The target is Ribonuclease P protein component 4 from Nitrososphaerota.

Target sequence: MKHAKRKIALERMYVLINNAISNARINPDLAQKQASLARRISTHHRIKMPYELRINFCKQCKNFIAPGINSRIRLGRTPLKSIRITCNFCEHTYRKVIAQSS

Starting nanobody, numbered sequentially along the chain: QVQLQESGGGLVQPGGSLRLSCAASGFPIGISYISWVRQAPGEGREWVSDIYWDDGETFYADSVKGRFTIARDNVKNTLYLLMDSLKSDDTAVYYCARMRFGVLSLNRDERYHWGQGTQVTVSS

Backbone model:
Amino acid sequence: MKHAKRKIALERMYVLINNAISNARINPDLAQKQASLARRISTHHRIKMPYELRINFCKQCKNFIAPGINSRIRLGRTPLKSIRITCNFCEHTYRKVIAQSS
Amino acid sequence: QVQLQESGGGLVQPGGSLRLSCAASGFPIGISYISWVRQAPGEGREWVSDIYWDDGETFYADSVKGRFTIARDNVKNTLYLLMDSLKSDDTAVYYCARMRFGVLSLNRDERYHWGQGTQVTVSS
Repeated sequence: MKHAKRKIALERMYVLINNAISNARINPDLAQKQASLARRISTHHRIKMPYELRINFCKQCKNFIAPGINSRIRLGRTPLKSIRITCNFCEHTYRKVIAQSS
Repeated sequence: QVQLQESGGGLVQPGGSLRLSCAASGFPIGISYISWVRQAPGEGREWVSDIYWDDGETFYADSVKGRFTIARDNVKNTLYLLMDSLKSDDTAVYYCARMRFGVLSLNRDERYHWGQGTQVTVSS
């Protein structure tokens, strides 16, 4: 029972963030609500959101951000293989180390 | 691109043991939700085990609890399933599965990246 709830909660977080990204340009209010719900599911079930999903939230203000829509992204300094993200809501700039692509 | 490659399956007698491996590429397994799933012939997919990245907590289906152990090696970027006390009911293709990112889907199977699978056969 507890594990089944955690698994369903995690799947819901992915679905909600995927939907928020899809809606970010055409329905930004809905996108924010979907992302906020994913965060609430994470805190309610005490499941730390996977790193790949957390990239869609501003590190400072916690608003949902999507690249090129409500955040700006540029390459970080070589050799760290990072990106620099600026949130359009709070203008905070921070770095994310990106995973090696293959 | 994300790739998952299962190996280590084979033919084994009841009561025997196997170690399955899932070599992952395109992402670090330590930051993703990843699971072992099996499918017997003519049946639906059955979740077997997963391990959570945040605290390393492990979970098992009741049918395998106490007999199977999930583990991961972040250096080799590999997920393992150690299977002991195998029974004929464990005969299946075993897959590792990772939650997809960026895909809208109406059904659960479309939400995962799947490996090719490795066959485990427990003969009487």

All structures and binding effects here are computed predictions that only experiments could confirm.

What happens with Y to E at position 33, Y to K at position 52 and D to T at position 54? In the nanobody's CDR1, Y33 hydrogen-bonds to target K7 and touches L10; in CDR2, Y52 meets target H3 and R6, and D54 meets K48.

Prediction: The variant underperforms the start in silico, so the start remains the reference, the design that receives the next mutations. No reliable pose emerges; losing two aromatic surfaces may be responsible.

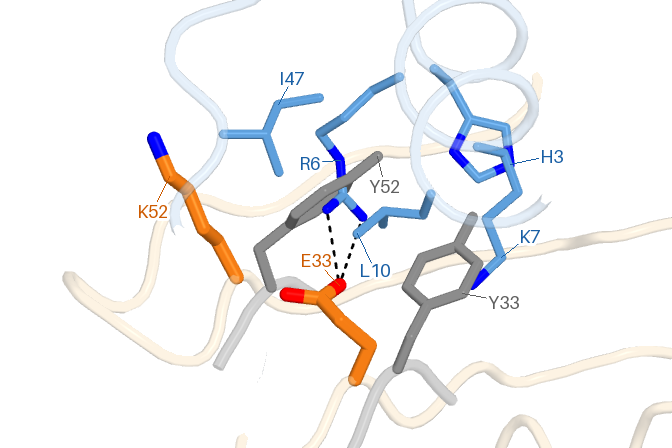
Y to E at position 33 and Y to K at position 52 (old gray, new orange), with target H3, R6, K7 and L10 (blue). These views use one predicted model apiece and draw its polar contacts as dashes; the text goes by what most predictions agree on, which may be fewer bonds.

How does D to A at position 50 fare, given that this CDR2 aspartate hydrogen-bonds to target H3?

Prediction: It is inferior by the score, and its placement is uncertain. Alanine's side chain cannot hydrogen-bond, which suggests that the polar contact matters.

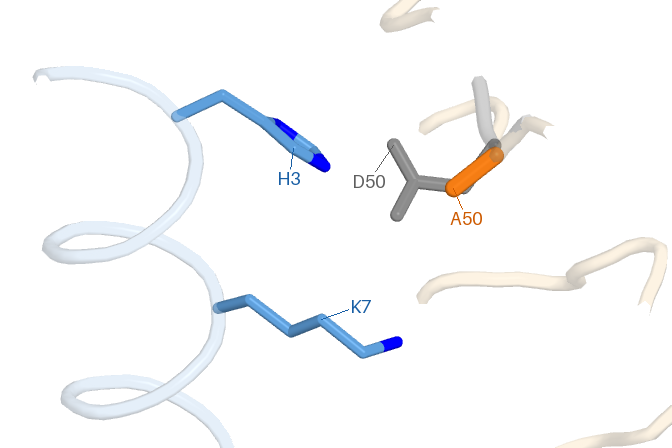
D to A at position 50, overlaid on the reference pose, with target H3 and K7.

What follows from Y to F at position 52 and F to R at position 101? Y52 touches target H3 and R6, while F101 in CDR3 rests against target I17, I21 and L53.

Prediction: This variant outperforms the reference in silico and replaces it. F52 contacts target R6 and L10. R101 lies along target Y14, E52 and L53, hydrogen-bonding to N56 and the E52 backbone. Arginine plausibly suits this patch by combining a long nonpolar stem with a polar tip, though either mutation could contribute.

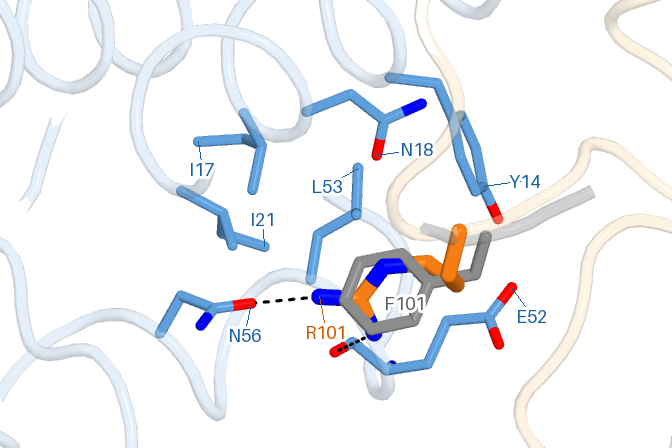
F to R at position 101, with target Y14, I17, I21, E52, L53 and N56.

What about S to T at position 32, D to P at position 54 and Y to F at position 112? S32 in CDR1 hydrogen-bonds to target E52, D54 grazes target K48, and Y112 in CDR3 hydrogen-bonds to target E11.

Prediction: The result is about level by the score, and the reference stays. T32 bonds to target Y14 and E52, P54 rests on K48, and F112 touches E11 without bonding. Binder Y33 also loses its bond to target K7, so gains and losses may cancel.

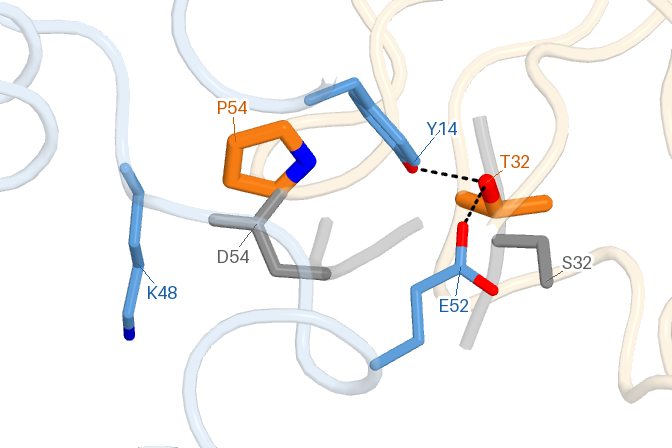
S to T at position 32 and D to P at position 54, with target Y14, K48 and E52.

How does the design respond to W to P at position 53, M to Y at position 99 and L to I at position 104? W53 in CDR2 covers target L10, K48 and P50; in CDR3, M99 meets target E11 and Y14, and L104 meets N18 and N19.

Prediction: Superior by the score, the variant becomes the reference. P53 retains only target P50 and Y99 only Y14, while I104 adds S22. Binder D54 now hydrogen-bonds to the target Y51 backbone. Proline may reshape CDR2 to allow this, but its effect is not isolated.

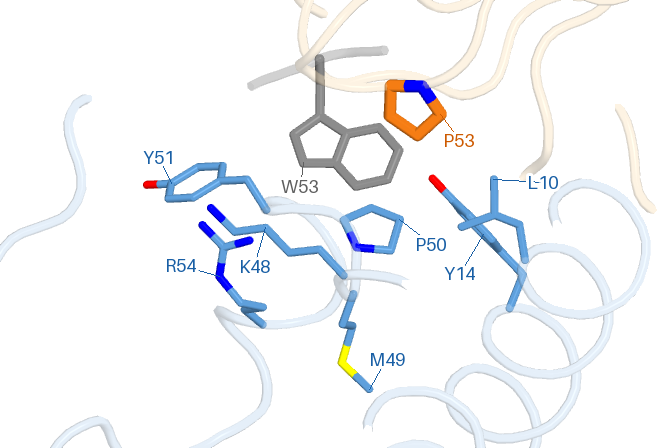
W to P at position 53, with target L10, K48, P50 and Y51.

What comes of Y to I at position 33 with R to F at position 101? Y33 now hydrogen-bonds to target K7 and E11, and R101 to target N56 and the E52 backbone.

Prediction: The pair underperforms heavily in silico, yielding no trustworthy pose. Neither new side chain can form those hydrogen bonds, a likely cause.

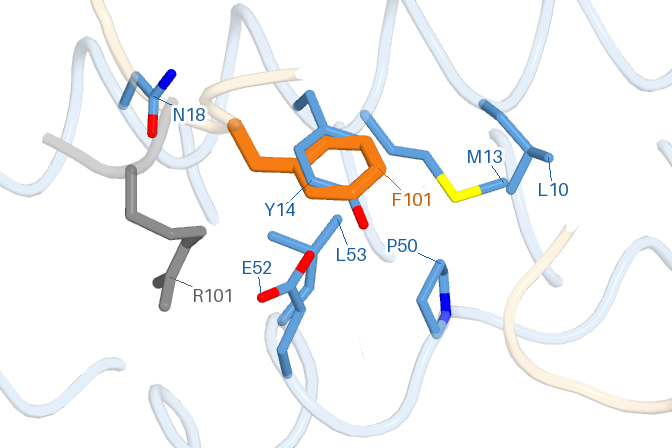
R to F at position 101, overlaid on the reference pose, with target Y14, E52 and L53.

What is the effect of F to A at position 59, where the CDR2 ring touches target H3, A4 and K7?

Prediction: Performance in silico is roughly unchanged, and F59 is kept. A59 still reaches target H3, so the ring's additional packing appears dispensable.

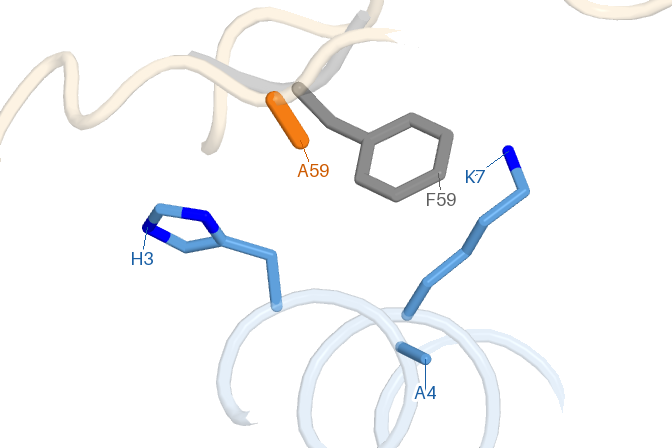
F to A at position 59, with target H3, A4 and K7.

How do D to I at position 54 and E to Y at position 57 fare? In CDR2, D54 bonds to the target Y51 backbone, while E57 hydrogen-bonds to target H3 and forms a salt bridge with R6.

Prediction: The variant is far inferior by the score and cannot be placed reliably. Both carboxylates are gone, probably costing CDR2 its backbone bond and its charge pairing with target R6.

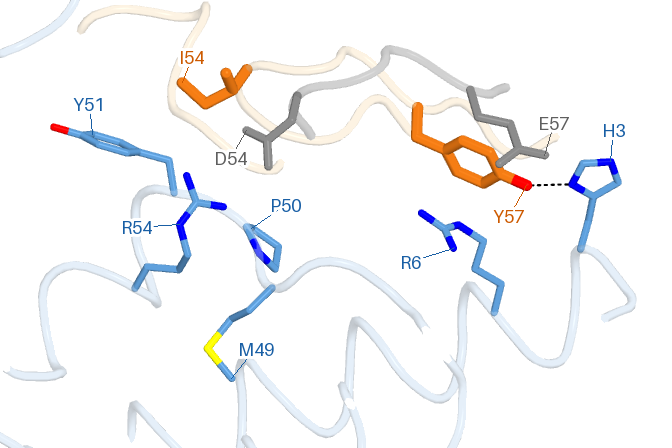
D to I at position 54 and E to Y at position 57, with target H3, R6 and Y51.

What if I to M at position 34 accompanies Y to I at position 33 and R to F at position 101? I34 in CDR1 has no steady target contact; Y33 bonds to target K7 and E11, and R101 to E52 and N56.

Prediction: This combination underperforms by a wide margin in silico. Its pose is unresolved, and methionine apparently cannot offset the two other mutations.

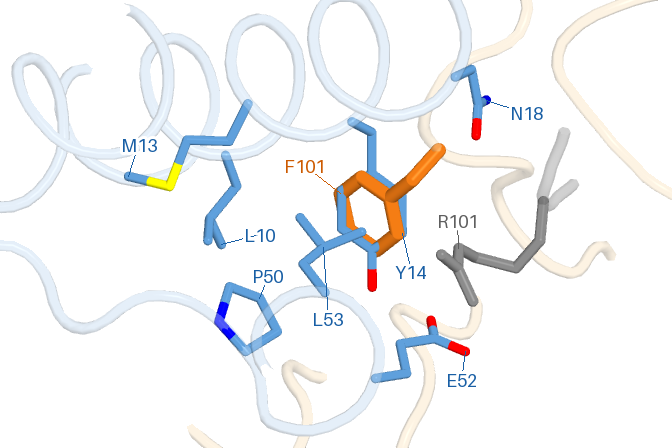
R to F at position 101, superimposed on the reference pose, with target Y14, N18, E52 and L53.

What results from D to G at position 50, P to L at position 53 and Y to F at position 112? D50 currently forms a salt bridge with target K7, P53 rests on target P50, and Y112 brushes target E11.

Prediction: By the score it is greatly inferior, with no dependable pose. The loss agrees with the earlier removal of D50, although replacing proline and adding glycine could also loosen CDR2.

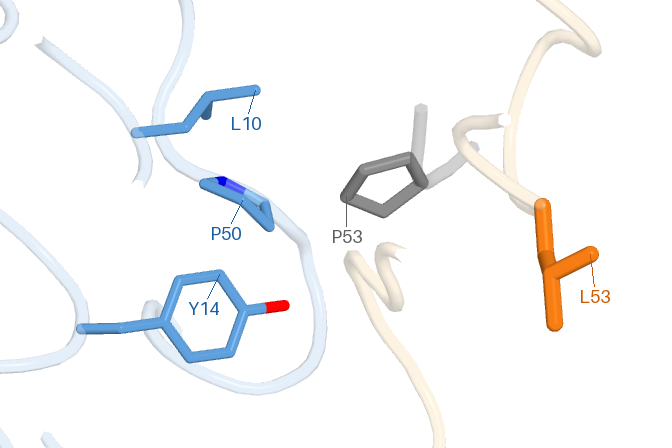
P to L at position 53, overlaid on the reference pose, with target L10, Y14 and P50.

What about Y to F at position 33 and Y to K at position 99? Y33 hydrogen-bonds to target K7 and E11, and both tyrosines touch target Y14.

Prediction: In silico, the variant underperforms severely. F33 touches target K7, E11 and Y14 without hydrogen bonds, and K99 still meets Y14. The missing hydroxyl, or a new positive charge facing a helix that carries target K7, may be responsible.

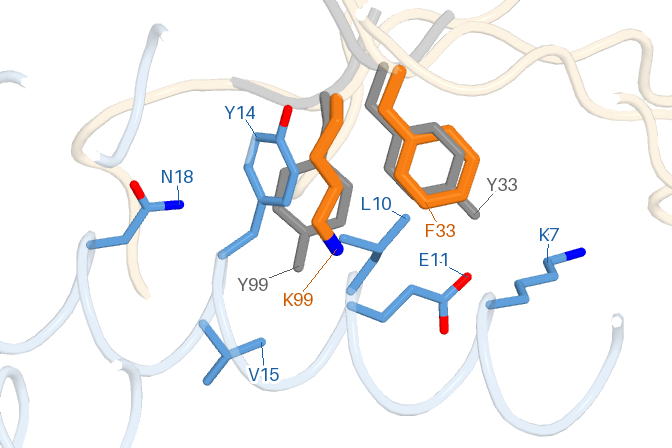
Y to F at position 33 and Y to K at position 99, with target K7, E11 and Y14.

How do P to L at position 28 and V to N at position 103 compare? P28 in CDR1 touches target A99, and V103 in CDR3 bonds through its backbone to target N18.

Prediction: The pair is inferior by the score. L28 adds target I98, N103 keeps the backbone bond, and binder F59 leaves target A4. These small shifts do not explain the decline.

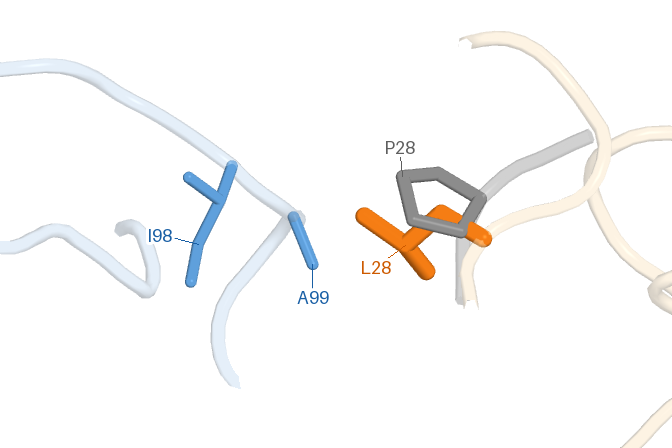
P to L at position 28, with target I98 and A99.

What does I to M at position 34 do alone, at a site without steady target contact?

Prediction: It outperforms the reference in silico and is carried forward. M34 makes no steady contact either, but neighboring Y33 gains packing against target L10. The benefit is probably indirect, perhaps through how CDR1 sits on the nanobody core.

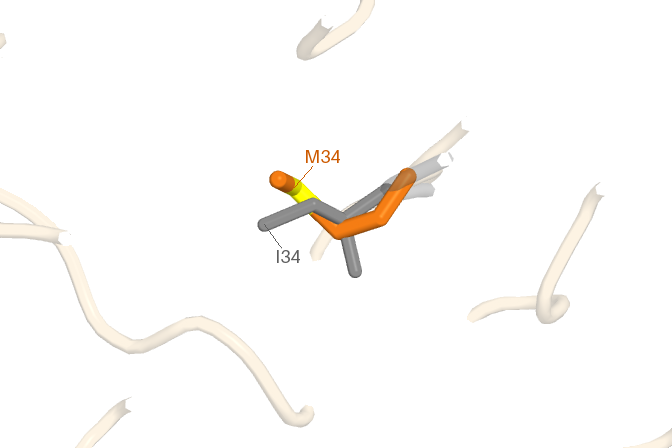
I to M at position 34, with no target residue near enough to draw.

What follows from Y to N at position 33 and G to Y at position 102? Y33 touches target L10 and Y14 and bonds to E11; the G102 backbone in CDR3 bonds to target N18.

Prediction: The variant underperforms in silico. N33 bonds to target K7 and touches L10, while Y102 keeps the N18 bond and adds I21. These gains may not repay position 33's lost contacts and a broken salt bridge between binder D55 and target R6.

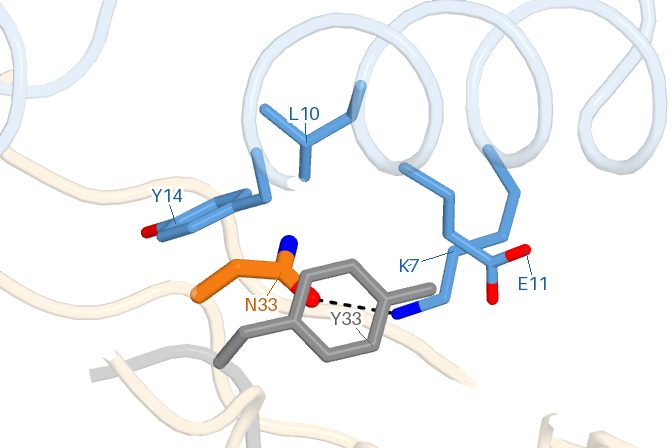
Y to N at position 33, with target K7, L10, E11 and Y14.

What happens in CDR3 with R to L at position 98, Y to L at position 99 and I to V at position 104? R98 forms a salt bridge with target E52, Y99 touches Y14, and I104 meets N18, N19 and S22.

Prediction: The variant is superior by the score and becomes the reference. L98 has no steady contact and V104 gives up target S22, but L99 nestles against target L10, E11 and Y14. Binder Y33 trades target E11 and Y14 for K7, and binder D50 bonds to H3. Leucine at 99 may fit this helix better than tyrosine, though the three mutations are not separated.

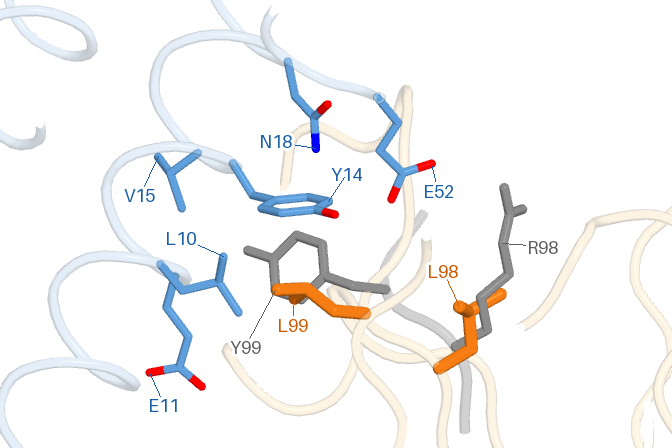
R to L at position 98 and Y to L at position 99, with target L10, E11, Y14 and E52.

How do S to N at position 32, F to Y at position 52 and R to H at position 108 fare? S32 grazes target E52, and F52 covers target H3, R6, K7 and L10. R108 in CDR3 forms a salt bridge with target E11, close to the like-charged K7.

Prediction: Together they underperform sharply in silico. N32 still only grazes its partner. Y52 bonds to the target K48 backbone but leaves H3 and K7, and H108 offers target E11 just a hydrogen bond. Weaker charge pairing and shifted packing are plausible causes.

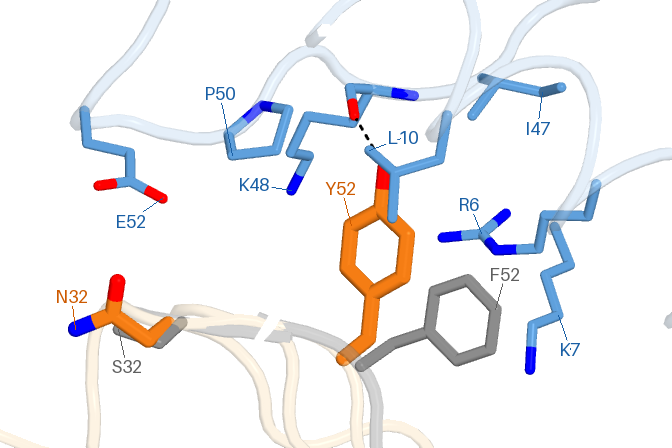
S to N at position 32 and F to Y at position 52, with target R6, L10, K48 and E52.

What comes of P to T at position 28, E to D at position 57 and F to E at position 59? P28 skims target A99 and Q100, E57 pairs with target R6, and F59 touches target H3.

Prediction: The variant is far inferior by the score. T28 remains peripheral, D57 and E59 both form salt bridges with target R6, and binder I31, W47 and F52 each lose a contact. Since alanine is tolerated at 59, crowded negative charges seem a likelier cause than the missing ring.

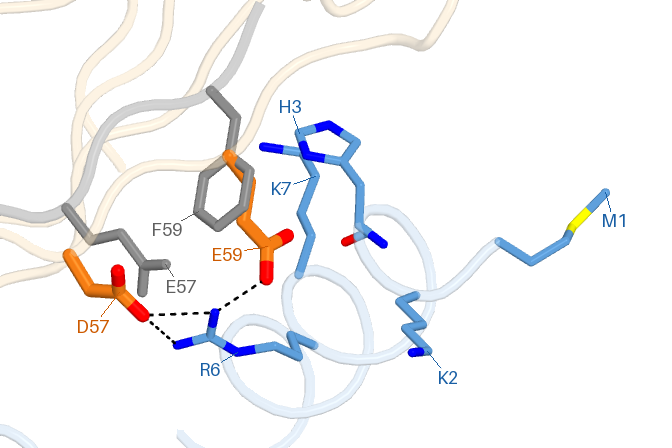
E to D at position 57 and F to E at position 59, with target H3, R6 and K7.

The best design overall carries M34, F52, P53, L98, L99, R101 and V104. It far outperforms the start in silico, and its interface is predicted with confidence.

Final sequence: QVQLQESGGGLVQPGGSLRLSCAASGFPIGISYMSWVRQAPGEGREWVSDIFPDDGETFYADSVKGRFTIARDNVKNTLYLLMDSLKSDDTAVYYCALLRRGVVSLNRDERYHWGQGTQVTVSS

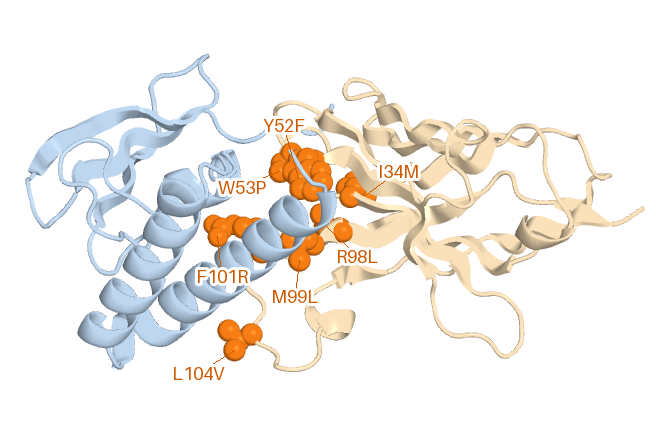
The final complex, with the target pale blue, the binder pale orange and side chains that differ from the start as orange spheres.

The predictions favor a binder that follows the target helix from H3 to N19 with matching chemistry. At the basic end, they favor aromatic Y33 and F52 against target K7 and L10, with D50 bonding to target H3 and acidic D55 and E57 pairing with R6. Nearby, compact P53 meets target P50, and D54 bonds to the target Y51 backbone.

In CDR3, the favored arrangement has aliphatic L99 against target L10, E11 and Y14, R101 reaching target E52 and N56, and positive R108 paired with target E11. The binder backbone at 100, 102 and 103 holds target N18. Methionine at 34 improves predicted binding without steady contact, whereas the ring at 59 and the salt bridge from 98 appear optional.

The predictions argue against removing D50. Less directly, because these mutations come in combinations, they also disfavor replacing Y33, R101 or R108, stripping the acids from 54 and 57, and adding another acid at 59.